Side-chain replacements in a minibinder against a 4Fe-4S Wbl-type domain-containing protein

The starting design was an 83-residue minibinder that laid two helices against a largely helical surface of the 4Fe-4S Wbl-type domain-containing protein from Aquamicrobium defluvii. All structures and binding effects described here are predictions, not experimental findings.

Target sequence: MFPVRRWPLTDLVWRQFETFDLVMELARVDMACAARMDGGKAMAEARRTCLHCQVRERCRSLLARGAHPGEVMAICPNAHFFAQCARMKDHGSAAPDGPR

Starting design: QSKKAEEVKDYFKYWDDLLDEITEIIDKEKKKIIKEIQDKSPSDKDAKKLKKAIEEQPESQIKELKKMLKKAAFIAVEIILNN

Structure prediction before any mutation:
């Protein structure tokens, strides 16, 4: 007998949803930006990408040992999406021209 | 604002589509694992037990998963409504 969170197939889905949220938080993603991008479609596609991620074990391992955000972003297939909505620009990219 | 209400409605539409796809992902992965067990260990007693446990997944577990994932959507909706 397996609880829902420990059943192998539902656990896969739970893990990737939790991982997605942890990476968003690590990358300091602005949730309003991410939720609204392309009318909400971008978020759904990004979560779909994370569900199918082929590096999820590496990502999970990096998160578990508290790896630097740059290490996670280097392997994450959603790195571009997260970067578009990041709240802080620490790597010297040009400031966004949008209003604040 | 009615514009925020429309955004929320569109967000839930995309979320419901994702949840429906999750059901298909679970079903496809289930069939893949069962086939791999059959191909690699057709007479192994422990493999047959695992295959049976996977095949007998209660529909309530998938329904509960979708319900819990929809709670995550309400968090994003709260952000949209308050921003």
């Amino acid at each position: 007998m397996f609880p829902v969170r420990r059943w192998p197939l539902t656990d896969l889905v739970w893990r990737q949803f939790e991982t997605f949220d942890l990476v968003m938080e690590l990358a300091r993603v602005d949730m309003a930006c991410a939720a609204r991008m392309d009318g909400g479609k971008a978020m759904a596609e990004a979560r779909r990408t994370c569900l199918h991620c082929q590096v999820r074990e590496r990502c999970r391992s990096l998160l578990a040992r508290g790896a630097h955000p740059g290490e996670v972003m280097a392997i994450c297939p959603n790195a571009h999406f997260f970067a578009q909505c990041a709240r802080m620009k620490d790597h010297g990219s040009a400031a966004p021209d949008g209003p604040r | 604002q009615s514009k925020k209400a429309e955004e929320v409605k569109d967000y839930f539409k995309y979320w419901d589509d994702l949840l429906d796809e999750i059901t298909e992902i679970i079903d496809k992965e289930k069939k893949k694992i069962i086939k791999e067990i059959q191909d690699k260990s057709p007479s192994d007693k422990d493999a047959k037990k695992l295959k049976k446990a996977i095949e007998e997944q209660p529909e309530s577990q998938i329904k509960e998963l979708k319900k819990m994932l929809k709670k995550a959507a309400f968090i994003a909706v709260e952000i949209i409504l308050n921003n």

Binder residues I22, I26, L65, M68 and L69 covered a hydrophobic patch around target V13, W14 and F17. Along the first helix, Y11 and Y14 rested on target G40, W15 and L18 lay against target R47, and E7 and E21 formed salt bridges with target R36 and R48, respectively.

Once Y14→A was introduced, the design was predicted to bind more weakly. The first-helix tyrosine had covered target G40 and K41, a surface that a methyl group probably could not reach. The mutant could not be placed reliably on the target.

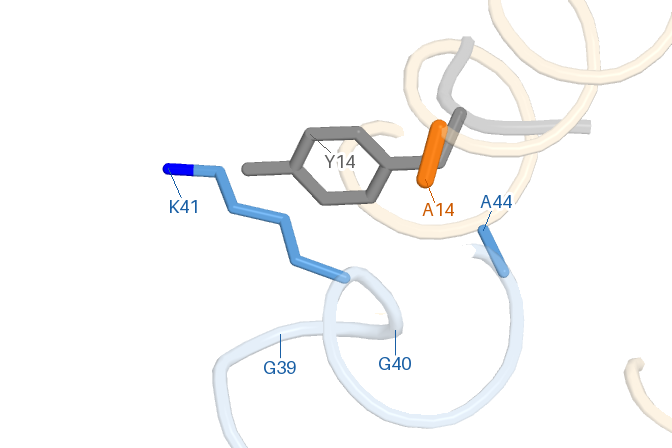
Y14→A near target G40 and K41, with the old side chain gray, the new one orange and target residues blue. Here and below, any dashes link polar atoms that lie close in one sampled model; some don't hold up in repeat predictions, and the text doesn't count them.

Compared with the starting design, the mutant carrying I22→M + K30→V + L65→V lost predicted affinity. Binder I22 had touched target V13, F17 and L51, K30 had touched target L9, and L65 had met target T10, V13 and W14. Hydrophobic packing may have suffered on both helices, but no dependable complex emerged and no single replacement could be blamed.

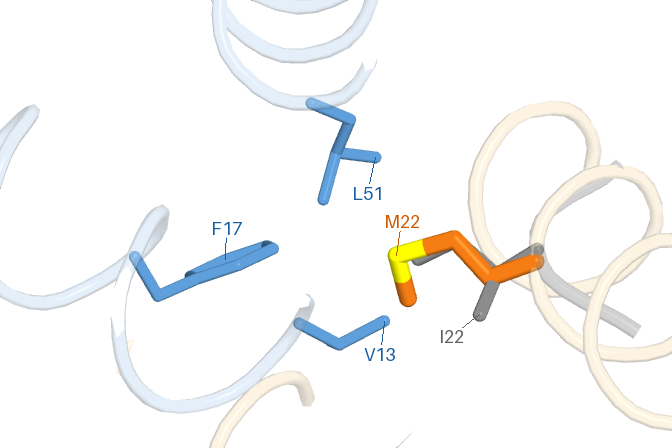
I22→M near target V13, F17 and L51.

Following L18→D, the modelled complex was less stable. Leucine, midway along the first helix, had lain against target R47 and R48. Although aspartate complements arginine in charge, the mutant had no well-defined placement, suggesting that nonpolar contact with these long side chains mattered more here.

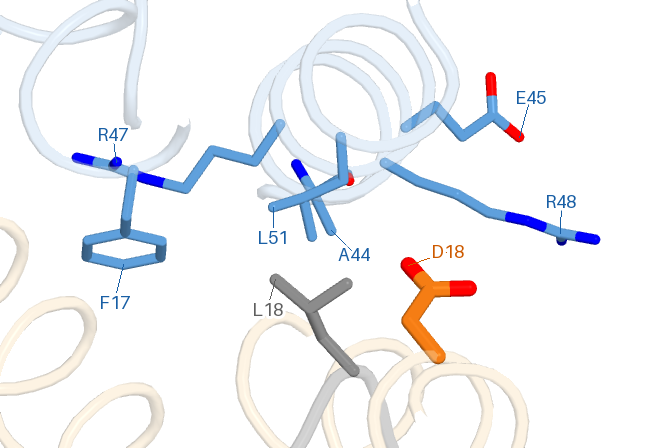
L18→D near target R47, R48 and L51.

For E7→D, predicted binding moved in neither direction. The shorter acid, early in the first helix, kept the salt bridge to target R36, and binder I26 added a contact with target T10. Either carboxylate seemed sufficient, and glutamate was retained.

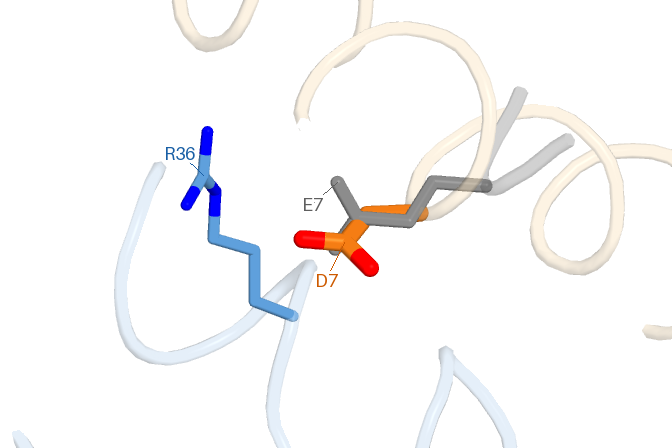
E7→D beside target R36.

When the binder carried E21→R + I25→Q + A53→S, its computed affinity fell. E21 had paired with target R48, I25 had covered target L51 and H52, and A53 had only grazed target W7. Repulsion between the arginines was a plausible cause, but the replacements were not separated and the mutant's position was uncertain.

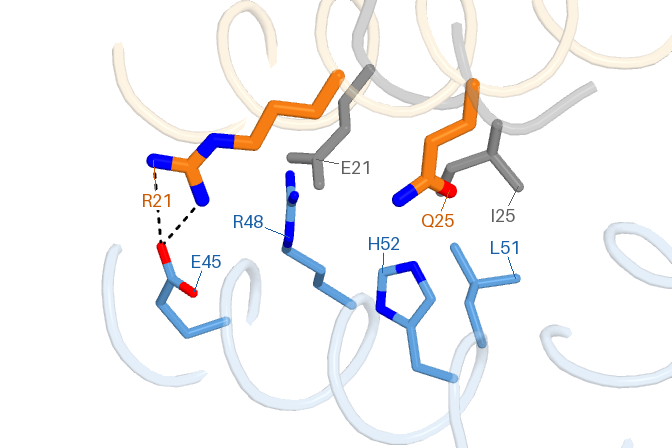
E21→R and I25→Q near target R48, L51 and H52.

With L69→D introduced, the design became a weaker binder in the model. This second-helix leucine had sat against target W14 and F17. No reliable arrangement was found for the mutant, consistent with the cost of burying a charge against aromatic rings.

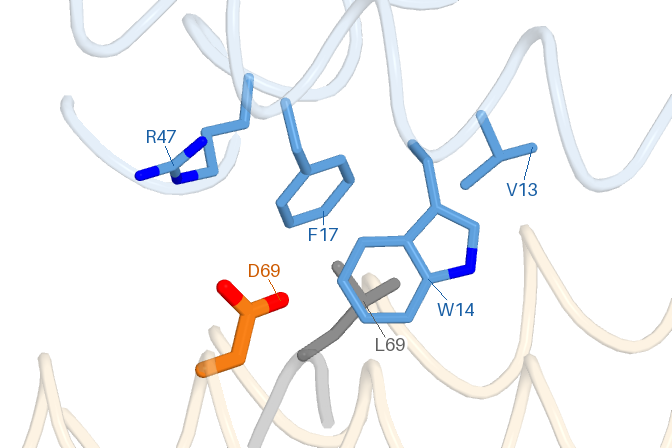
L69→D near target W14 and F17.

Relative to the starting design, the L69→I mutant showed essentially no change in predicted affinity. Isoleucine kept target F17 but lost W14, while binder I26 and E64 parted from target L9 and V4. Staying hydrophobic was apparently enough to hold level, and the replacement was not kept.

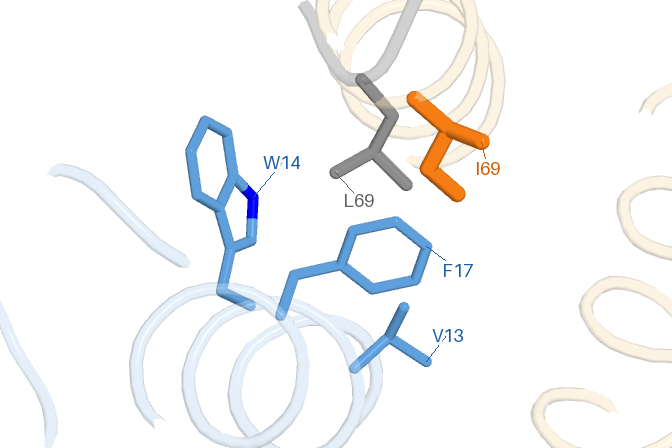
L69→I near target V13, W14 and F17.

After L69→F, the complex was predicted to be more stable. The ring reached target V13, F17 and R47, giving up W14. Binder M68 and A72 also gained contact with target F17, whereas W15 and I22 lost it. The larger nonpolar side chain probably filled the patch better, and this mutant became the best design so far.

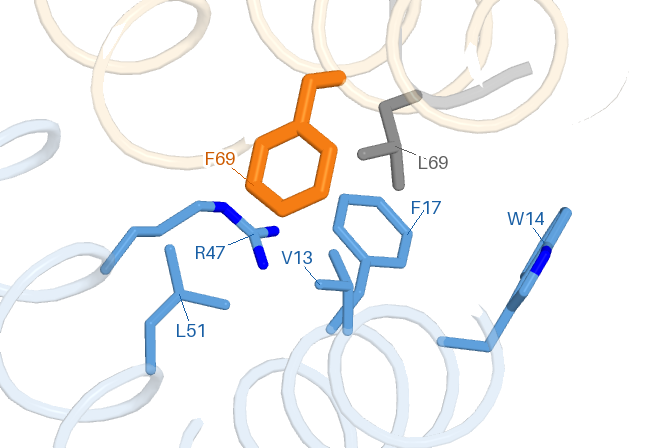
L69→F among target V13, F17 and R47.

For L18→H + I54→L + Q61→E, predicted binding moved sharply downward. L18 had rested on target R47 and R48, while on the second helix I54 had brushed target W7 and L9, and Q61 had met W7. A more polar residue at 18 may again have been costly, but without a trustworthy structure or separate mutants the cause remained open.

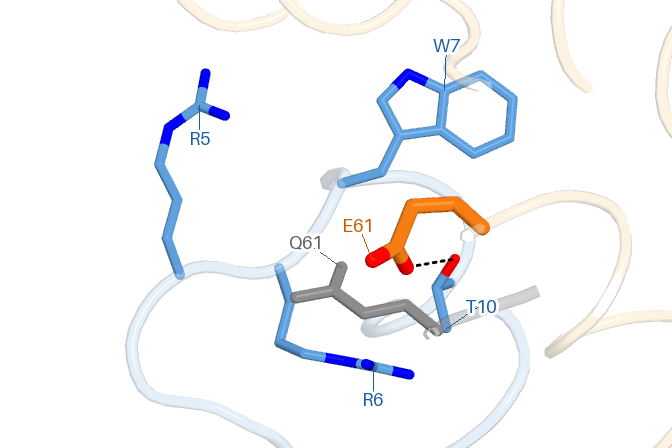
Q61→E near target R6, W7 and T10.

When the binder carried I26→V + I33→Y + I79→H, its predicted affinity rose. On the first helix, position 26 traded target V13 for T10, and tyrosine lay against target P8 and L9, where isoleucine had scarcely reached L9. Near the binder's end, histidine preserved contact with target M31 and A32. The tyrosine's broader surface may have helped, although its contribution was not isolated. All three replacements were carried forward.

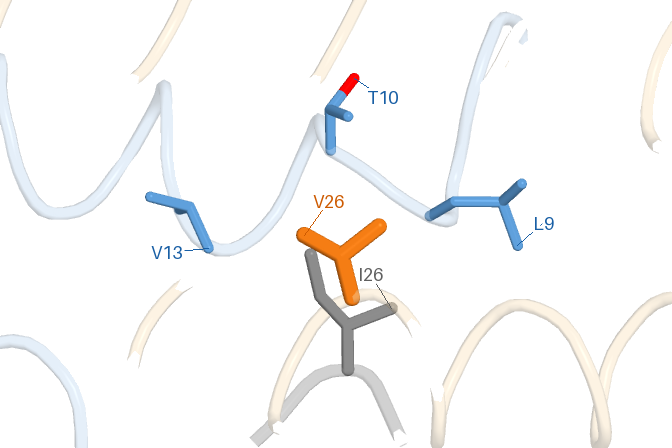
I26→V near target L9, T10 and V13.

Once Y11→T was introduced, the design was predicted to bind much more tightly. Tyrosine had leaned on target A35 and G40, whereas threonine hydrogen-bonded to the backbone of G39 in a target loop. The binder shifted, bringing its Y14, W15 and I22 against target G39, M43 and F17, respectively, while giving up the E7 salt bridge and contacts from Q57 and Q61 to target W7. A small hydroxyl-bearing residue probably allowed a closer fit to the loop. The replacement was kept.

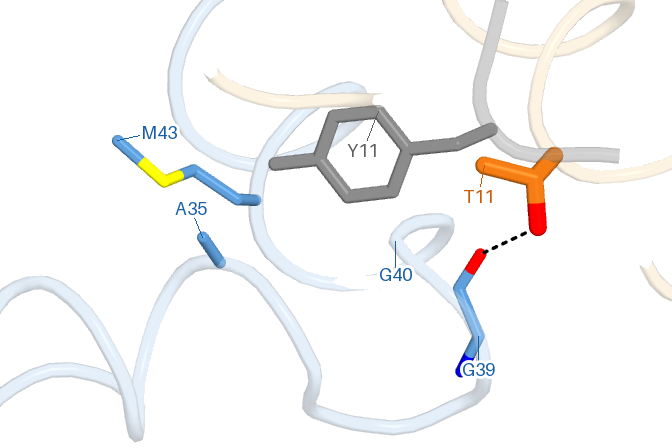
Y11→T near target A35, G39 and G40.

In comparison with the best design so far, the P58→F mutant gained predicted affinity. Proline in the second helix had touched target W7, and phenylalanine reached both W7 and T10. Binder E29 also met target W7 and formed hydrogen bonds to the backbone of target L9 and T10, although binder E64 left target W14. Added surface and the removal of a helical proline could both have contributed. This mutant became the best design so far.

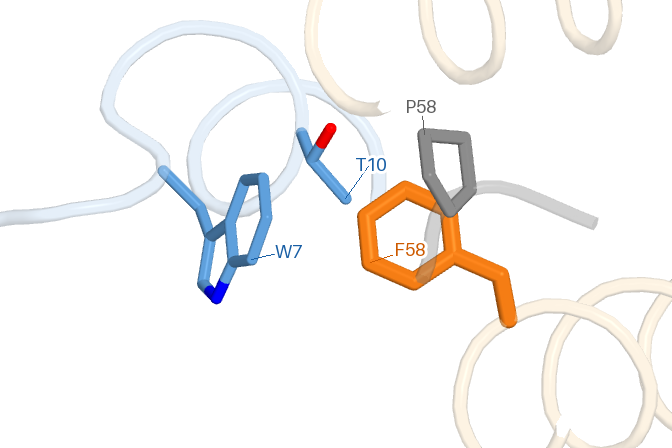
P58→F beside target W7 and T10.

Following W15→F + S60→E + Q61→N, the computed complex was less stable. The smaller ring at 15 kept target M43 and R47 but lost A44, position 60 made no lasting contact in either form, and position 61 moved from target W14 to T10. The binder shifted, losing the T11 hydrogen bond and placing its K4 near the like charge of target R36. The restored E7 salt bridge apparently did not compensate.

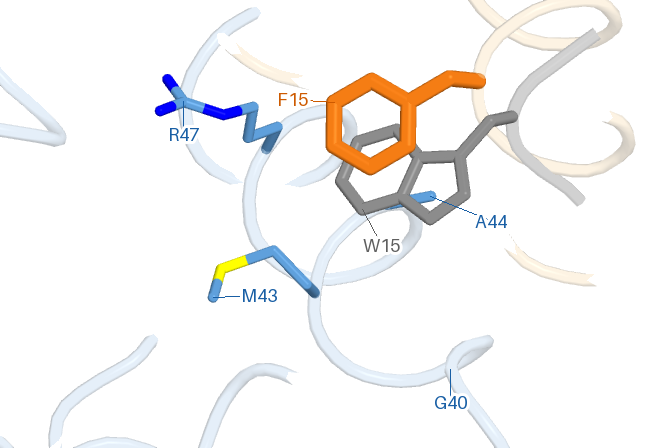
W15→F near target M43, A44 and R47.

For Q61→N alone, the direction of predicted binding was steeply downward. The amide, one methylene shorter, again exchanged target W14 for T10. The binder again shifted, with T11 losing its hydrogen bond and K4 approaching target R36. Glutamine's reach therefore seemed to support the favored placement, and the accompanying replacements in the previous mutant may have softened the loss.

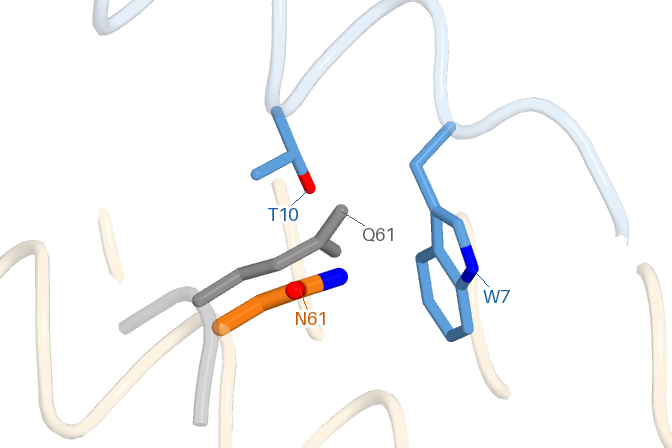
Q61→N near target W7 and T10, with the old binder laid onto the new pose.

When the binder carried E21→R + A76→V + H79→F, its expected affinity fell greatly. E21 had formed a salt bridge with target R48 and a hydrogen bond with H52. Late in the second helix, A76 had skimmed target A35, R36, G39 and G40, and H79 had rested on R36. Charge reversal at 21 was again a suspect, as was crowding at 76, but no credible complex was available to distinguish them.

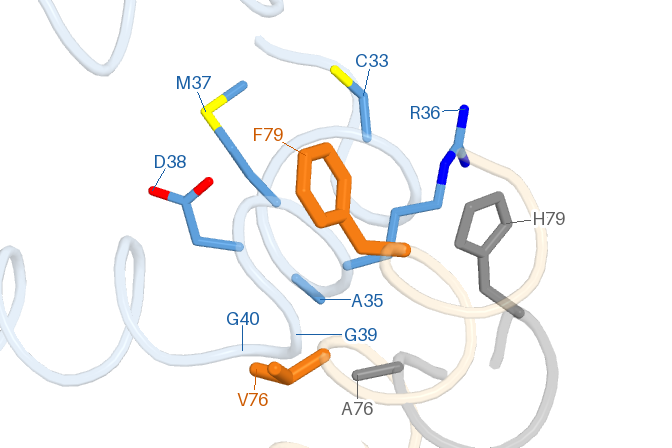
A76→V and H79→F near target A35, R36 and G39, with the mutant laid onto the earlier design's pose.

Once L50→M + A76→L + E78→Y was introduced, the design was modelled as a weaker binder. On the second helix, position 50 kept target F2, position 78 still lacked a steady partner, and leucine at 76 pressed against target A35 and M43. The binder shifted, separating its T11 and Y14 from target G39 and its W15 from target M43. Added bulk at 76 may have pushed it off the loop, although that replacement was not tested alone.

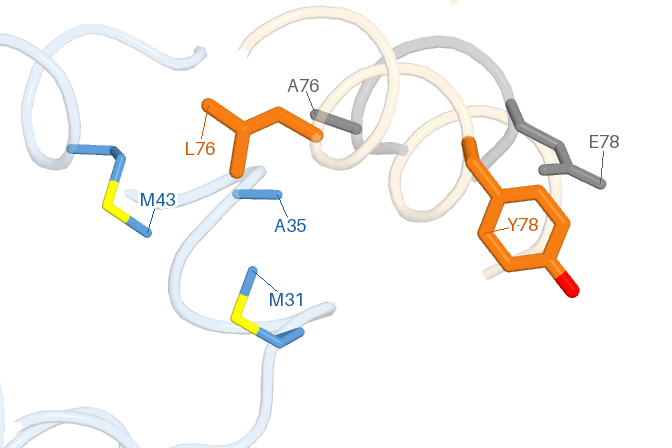
A76→L and E78→Y near target M31, A35 and M43, with the old binder laid onto the new pose.

The best design overall carried Y11→T + I26→V + I33→Y + P58→F + L69→F + I79→H. It was predicted to bind far better than the starting design, with a confidently modelled interface.

Final design: QSKKAEEVKDTFKYWDDLLDEITEIVDKEKKKYIKEIQDKSPSDKDAKKLKKAIEEQFESQIKELKKMFKKAAFIAVEHILNN

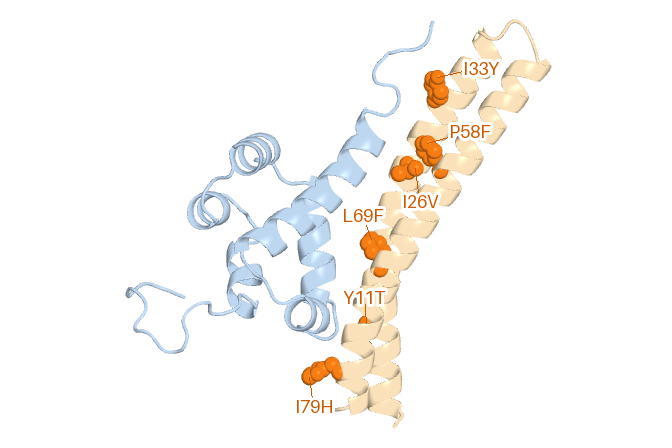
The final complex, with the target pale blue, the binder pale orange and side chains that differ from the start as orange spheres.

Taken together, the predictions favored phenylalanine at binder position 69 against target F17 and at 58 against target W7 and T10, with hydrophobic I22 and L65 covering the central patch. At the target's G39 loop they favored a small hydrogen-bonding threonine at 11 beside an aromatic residue at 14. They also favored leucine at 18 against target R48 and glutamine at 61 reaching target W14. Support for V26, Y33 and H79, and for an acid at 21 facing target R48, came only from combined replacements. The predictions disfavored aspartate at 18 or 69, shortened side chains at 14 or 61 and, less certainly, a positive charge at 21 or added bulk at 76.